The target is a YhcH/YjgK/YiaL family protein from Verrucomicrobiota.

Target sequence: MIVDHISNWKSYSLGEAWEKAFGFLETLSVDAEEKEYPIDGDAIFARVMSYPTKVETDPTAVLEAHRKYVDIQMALVESERIAVYPTHEMVTKDTYDAERDVEFFEYKEPGKLQLSMYPGTFAVLFPQDAHMPQLFTEREGAVVKKVVVKVLAERLRG

Starting minibinder sequence: GRKGNEADARLMKVYEEVMKRLKKDPNDFSGVNEEVREFLIEVDEAKIAQLEKIPFPEPNQVKAIEYLKDIVRKLKQ

In silico complex, binder last:
Amino acid sequence: MIVDHISNWKSYSLGEAWEKAFGFLETLSVDAEEKEYPIDGDAIFARVMSYPTKVETDPTAVLEAHRKYVDIQMALVESERIAVYPTHEMVTKDTYDAERDVEFFEYKEPGKLQLSMYPGTFAVLFPQDAHMPQLFTEREGAVVKKVVVKVLAERLRG
Amino acid sequence: GRKGNEADARLMKVYEEVMKRLKKDPNDFSGVNEEVREFLIEVDEAKIAQLEKIPFPEPNQVKAIEYLKDIVRKLKQ
Repeated sequence: MIVDHISNWKSYSLGEAWEKAFGFLETLSVDAEEKEYPIDGDAIFARVMSYPTKVETDPTAVLEAHRKYVDIQMALVESERIAVYPTHEMVTKDTYDAERDVEFFEYKEPGKLQLSMYPGTFAVLFPQDAHMPQLFTEREGAVVKKVVVKVLAERLRG
Repeated sequence: GRKGNEADARLMKVYEEVMKRLKKDPNDFSGVNEEVREFLIEVDEAKIAQLEKIPFPEPNQVKAIEYLKDIVRKLKQ
């Protein structure tokens, strides 16, 4: 897991896919259209979305991890909290779905690692970083706007 | 989305308590009378509609929609 401000992204030497992902993120405005953006074929793409934040006890709050893609998540407007757990410590609830690139885990309360995602803060969530997004920071139901960049995990090895 | 009952603090408190119980036991509809049932349907349908506005949902959002639709289906039986 990496957590930093977008202004520091160049301090990392993670290769061409990293530079393409952050090249896109640097051009993204807070009023960007909520859709899927191609960046580099199937290797790198982004999704911009908005949703109301929720409490951890909301039955729709789920803990997930990915295997094929790494997530680079960044808040654009308002904020959310992401609870993070080591994937290897989790109990599988729904086995890995290769078509959706997701495994779901039994919820643990409360996670000891909580990321507060304010505008310009990014989090890199690797396959070992099980995460539960969409939680509120200050006010339940506040609407966050965010971007998720998906990068093939193999492309971030070098 | 829960616009008709956003100001009804009593029913929202009941909604939260019922949904918390359903997370623990998805078949525990104890204490759900007709008024509460109608309110649960209204609130959950509004949440579904809001999530369905996301054109490219993440897997957790797809799972949320599926869960809420299942609850609404059970409430309408």

Nothing here has been measured at the bench: the structures and all effects on binding are computed predictions.

## Candidate 1: E58→D

Swapping E58→D in a binder loop gives a large predicted loss. The glutamate forms salt bridges with the target's R47 and K150 and rests against its M49. Aspartate keeps the charge but is one carbon shorter, so it may struggle to reach those partners. That is only an inference, because this complex cannot be modelled reliably. The starting design remains the parent sequence, on which further swaps are made.

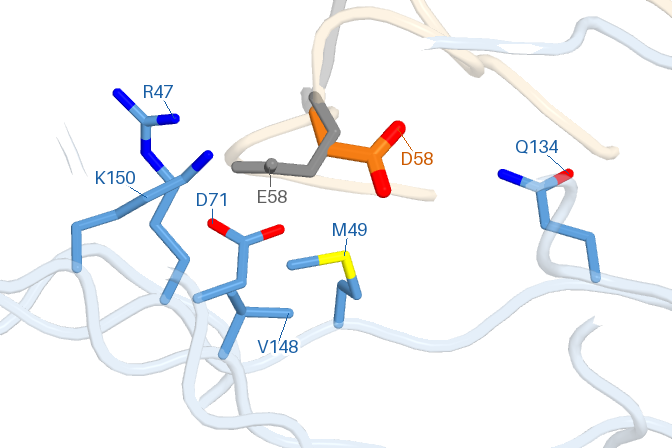
E58→D beside target residues R47, M49 and K150, with the old side chain in gray, the new one in orange and the target's residues in blue. Throughout, dashed lines are the polar contacts of just the one model drawn; only those that persist from model to model count as bonds in the text.

## Candidate 2: L68→D

With L68→D in its third helix, this candidate is a poorer predicted binder and is dropped. Leucine sits against the target's T60, whereas aspartate hardly reaches it. The likely cost is trading a small nonpolar contact for a charge with no partner.

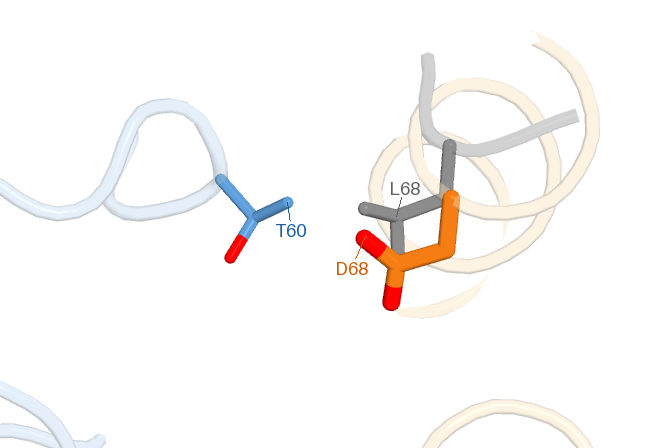
L68→D next to the target's T60.

## Candidate 3: Q50→R

Q50→R, in the binder's second helix, is predicted to improve binding. Glutamine simply leans on the target's P52. Arginine keeps that contact and adds hydrogen bonds to the backbone and side chain of the target's S50. Its length and donor-rich tip seem well suited to this strand. R50 joins the parent sequence.

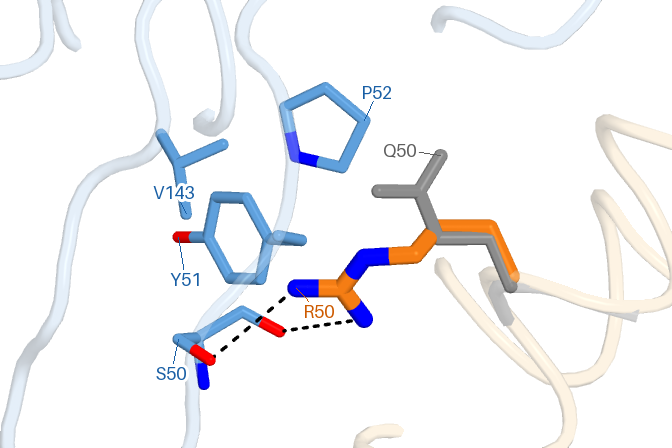
Q50→R with target residues S50, Y51 and P52.

## Candidate 4: E16→K and Q61→T

Together, E16→K in the binder's first helix and Q61→T in its third bring a predicted gain. E16 has no lasting contact, while lysine reverses the charge and forms a salt bridge with the target's E140. Q61 only brushes the target's M49, Y51 and Q134, while threonine hydrogen-bonds to that Q134. The binder's K23 also engages the target more fully. Either swap could be responsible, and both are carried forward.

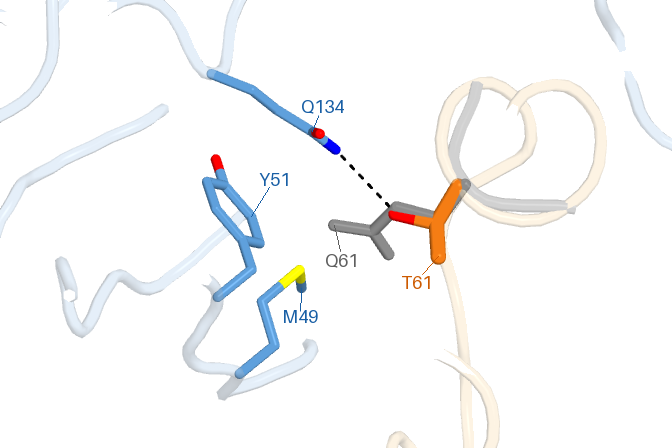
Q61→T among target residues M49, Y51 and Q134.

## Candidate 5: K23→W

The first-helix swap K23→W is predicted to impair binding severely. Lysine hydrogen-bonds to the backbone of the target's E56, D58 and A61, and lies along the same loop. Tryptophan still touches the target's T57, P59 and Y107, but makes none of those bonds. The loop appears to favor a flexible donor that can reach its backbone oxygens, so the parent sequence keeps K23.

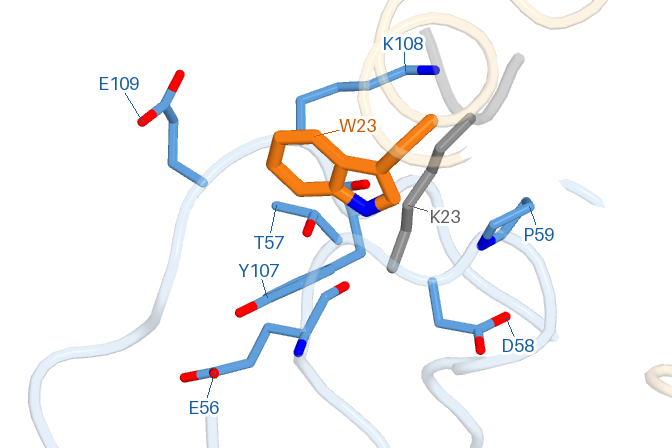
K23→W beside the target's E56, T57, D58, P59 and Y107.

## Candidate 6: P59→I

P59→I, at the start of the binder's third helix, makes a much poorer predicted binder. The proline nestles against the target's V102, and its ring may also fix the backbone where loop turns into helix. The isoleucine version has no trustworthy placement on the target, so this explanation is tentative. Proline stays.

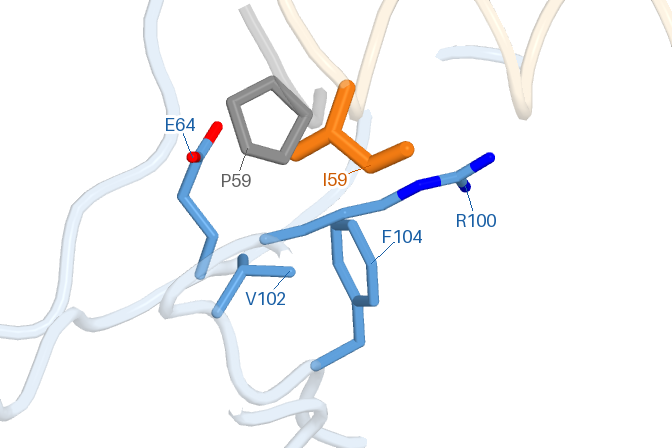
The binder's P59→I with target residues E64, R100, V102 and F104.

## Candidate 7: N60→I

A predicted loss follows from N60→I in the binder's third helix. The asparagine side chain hydrogen-bonds to the target's E64 and Q134. Isoleucine retains the bond from its own backbone to E64 and touches the target's A61, V62, P133 and Q134, but its side chain cannot hydrogen-bond. Neither that packing nor new polar contacts from the binder's E58 seem to compensate, and the swap is discarded.

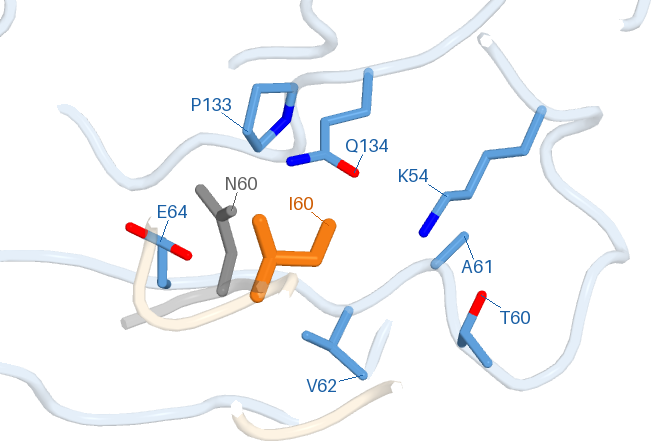
N60→I among target residues A61, V62, E64, P133 and Q134.

## Candidate 8: R10→E and N60→S

Combining R10→E and N60→S leaves predicted binding about the same. Position 10, in the binder's first helix, makes no sustained target contact with either charge. Serine at 60 preserves the backbone and side-chain hydrogen bonds to the target's E64, though it loses the one to Q134. Set beside isoleucine, this suggests that a small polar group facing E64 is what matters. The parent sequence is unchanged.

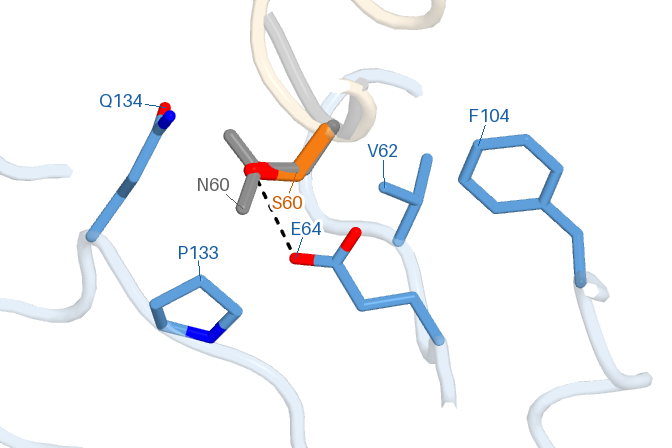
N60→S with target residues V62, E64 and Q134.

## Candidate 9: P55→I

In the binder loop between the second and third helices, P55→I produces a large predicted loss. Proline only grazes the target's E34 and K35, and isoleucine grazes E34, so the contacts do not explain the result. Perhaps the rigid ring shapes the loop that carries the binder's F56 and E58. P55 is retained.

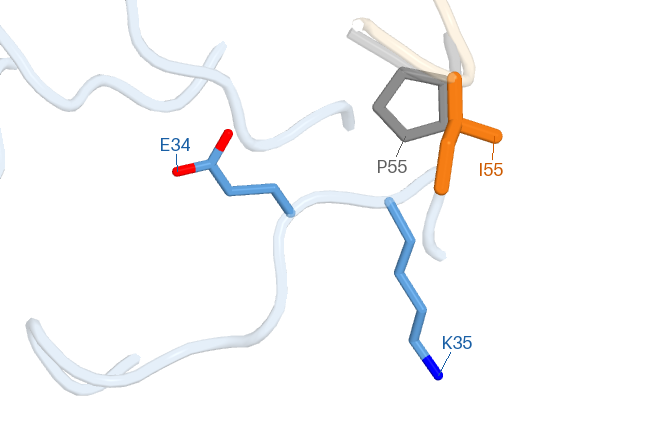
P55→I near the target's E34 and K35.

## Candidate 10: E58→D and K63→F

The candidate pairing E58→D in the loop with K63→F in the third helix is a far poorer predicted binder. Aspartate touches the target's M49 and hydrogen-bonds to its Q134, but the salt bridges to its R47 and K150 are gone. Phenylalanine lies against the target's T60, V62 and F104, giving up lysine's salt bridge to the target's D94.

E58→D already carries a large predicted loss alone, so this pair says little about K63→F itself. Neither swap is kept.

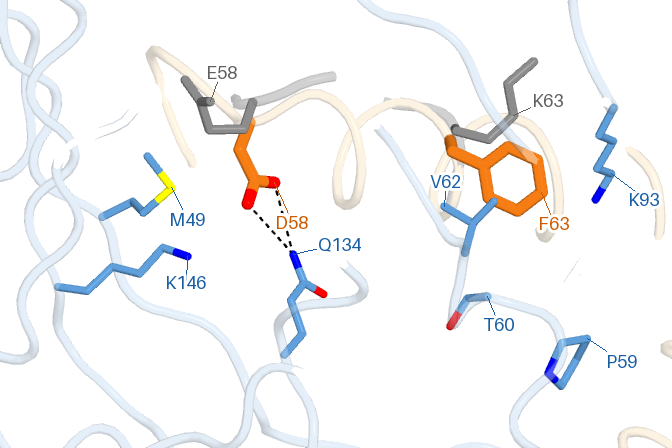
E58→D and K63→F with target residues M49, T60, V62 and Q134.

## Candidate 11: R50→A and F56→I

R50→A in the second helix and F56→I in the loop are together predicted to impair binding sharply. Alanine loses arginine's hydrogen bonds to the target's S50 and its contact with P52. Isoleucine loses the contacts that the flat phenylalanine ring makes across the target's K35, E36 and R47. Both replacements are probably too short to reach, although their shares of the loss cannot be separated. The parent sequence keeps R50 and F56.

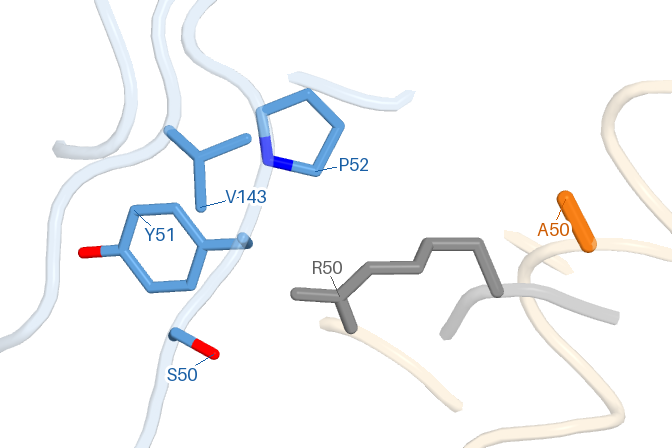
R50→A beside target residues S50, Y51 and P52.

## Candidate 12: N60→K

N60→K in the third helix yields a much poorer predicted binder and is set aside. Lysine forms a salt bridge with the target's E64 and touches its V62, F104 and Q134, but asparagine's hydrogen bonds disappear. Farther off, the binder's K23 loses its bonds to the backbone of the target's E56 and A61. A long side chain here may shift the whole binder, which would fit the tolerance for compact serine. Matching a charge is apparently not enough.

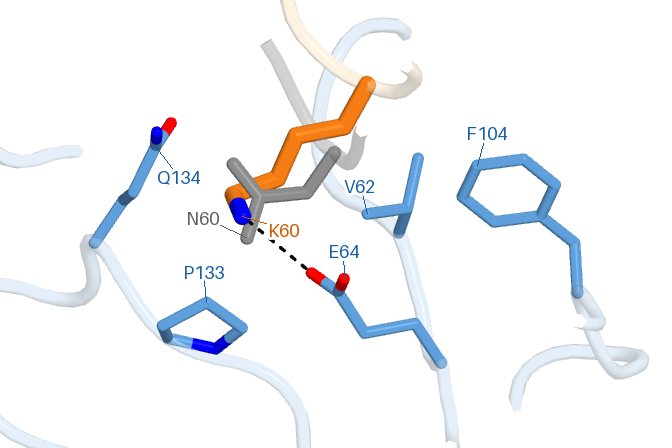
N60→K among target residues V62, E64, F104 and Q134.

## Candidate 13: P57→T

The predicted loss from the loop swap P57→T is large. Proline makes only glancing contact with the target's R47, and threonine does little more. The differences lie elsewhere: the binder's R50 loses its hydrogen bonds to the target's S50, and the binder's E58 ends up near the like-charged E64 of the target. As with P55, proline probably holds the loop in a useful shape, and it stays.

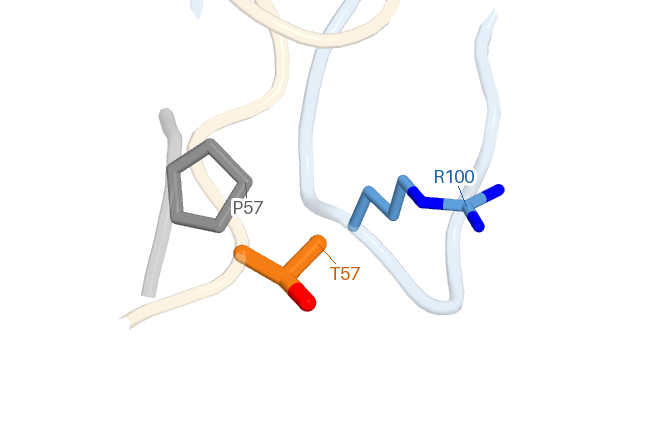
P57→T near the target's R100, with the old binder overlaid on the new pose.

## Candidate 14: Y67→I

With Y67→I in the third helix, the candidate is a better predicted binder. Tyrosine touches the target's V62 and hydrogen-bonds to its K93. Isoleucine instead settles against the target's P59 and T60. A compact nonpolar fit on this loop seems to be worth more than the lost hydrogen bond. I67 enters the parent sequence.

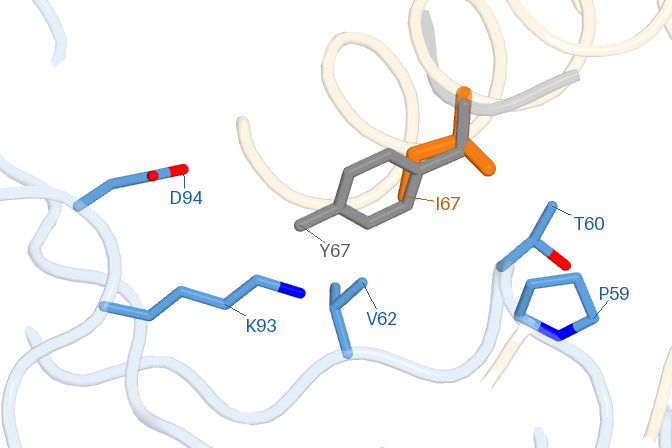
Y67→I with target residues P59, T60, V62 and K93.

## Candidate 15: R50→Q and I67→Y

Restoring two starting residues, R50→Q and I67→Y, causes a large predicted loss. Glutamine still touches the target's P52 but drops the hydrogen bonds to its S50. Tyrosine leaves the target's P59 and T60 and returns to its V62 and K93. This agrees with the separate predicted gains from R50 and I67, and both remain in the parent sequence.

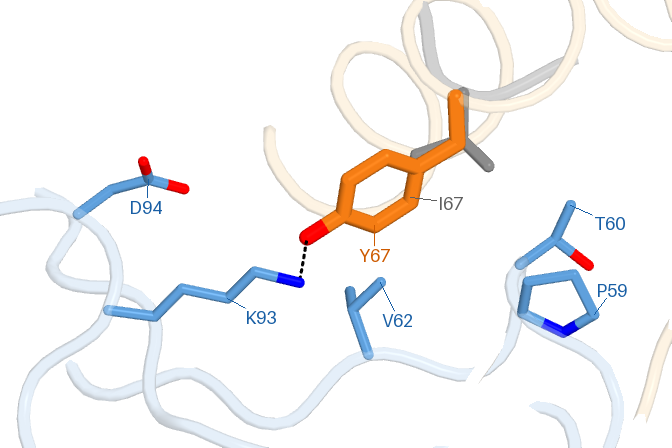
I67→Y with target residues P59, T60, V62 and K93.

## Candidate 16: L51→Y and V62→W

Predicted binding is essentially unchanged by L51→Y in the second helix and V62→W in the third. Both original residues sit at the fringe of the interface. Tyrosine adds a hydrogen bond to the target's K54, and tryptophan lies against the target's R100, but the binder's E66 loses its salt bridge to that arginine. These changes may cancel out, and neither swap is adopted.

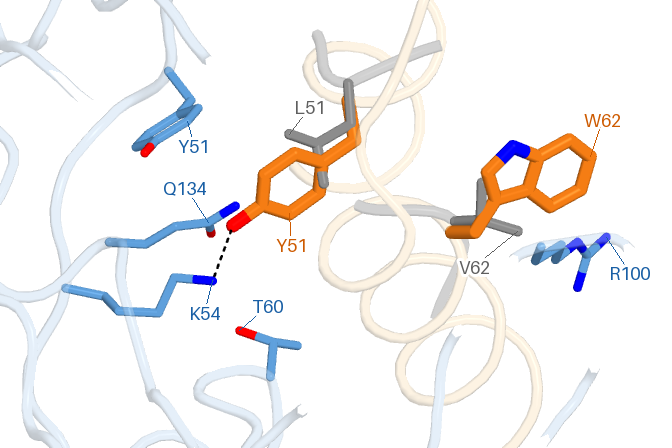
L51→Y and V62→W with target residues Y51, K54 and R100.

## What the predictions favor

The best design overall is candidate 14, which carries E16→K, Q50→R, Q61→T and Y67→I. It is a far better predicted binder than the start, and its interface is modelled with confidence.

Final sequence: GRKGNEADARLMKVYKEVMKRLKKDPNDFSGVNEEVREFLIEVDEAKIARLEKIPFPEPNTVKAIEILKDIVRKLKQ

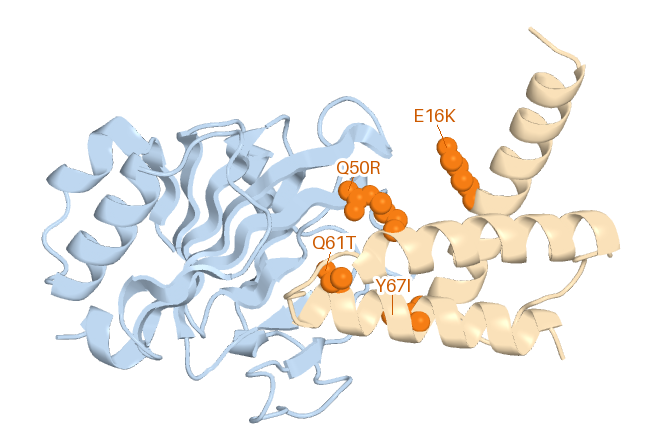
The final complex, with the target in pale blue, the binder in pale orange and the side chains that differ from the start as orange spheres.

The predictions favor polar side chains of suitable length. On the binder, that means glutamate at 58 to reach the target's R47 and K150, lysine at 23 to bond to the target's loop backbone, and arginine at 50 for the target's S50. Binder position 60 suits a small hydrogen-bonding residue, asparagine or apparently serine, facing the target's E64. The binder's K16 and T61 are favored as a pair, with K16 still bridging to the target's E140 in the final model.

Nonpolar contacts complete the interface. The binder's I67 and L68 cover the patch around the target's P59 and T60, while the binder's own P59 meets the target's V102. Its aromatic F56 and its salt bridges from K63 and E66 also persist, though no swap tests them alone.

The changes to avoid, by these predictions, are shortening the binder's E58, replacing its K23 with a bulky aromatic, putting a long or nonpolar side chain at 60, and placing an acid at 68. The binder's prolines at 55, 57 and 59 are best left in place: each replacement tried brings a large predicted loss, even where the proline scarcely meets the target.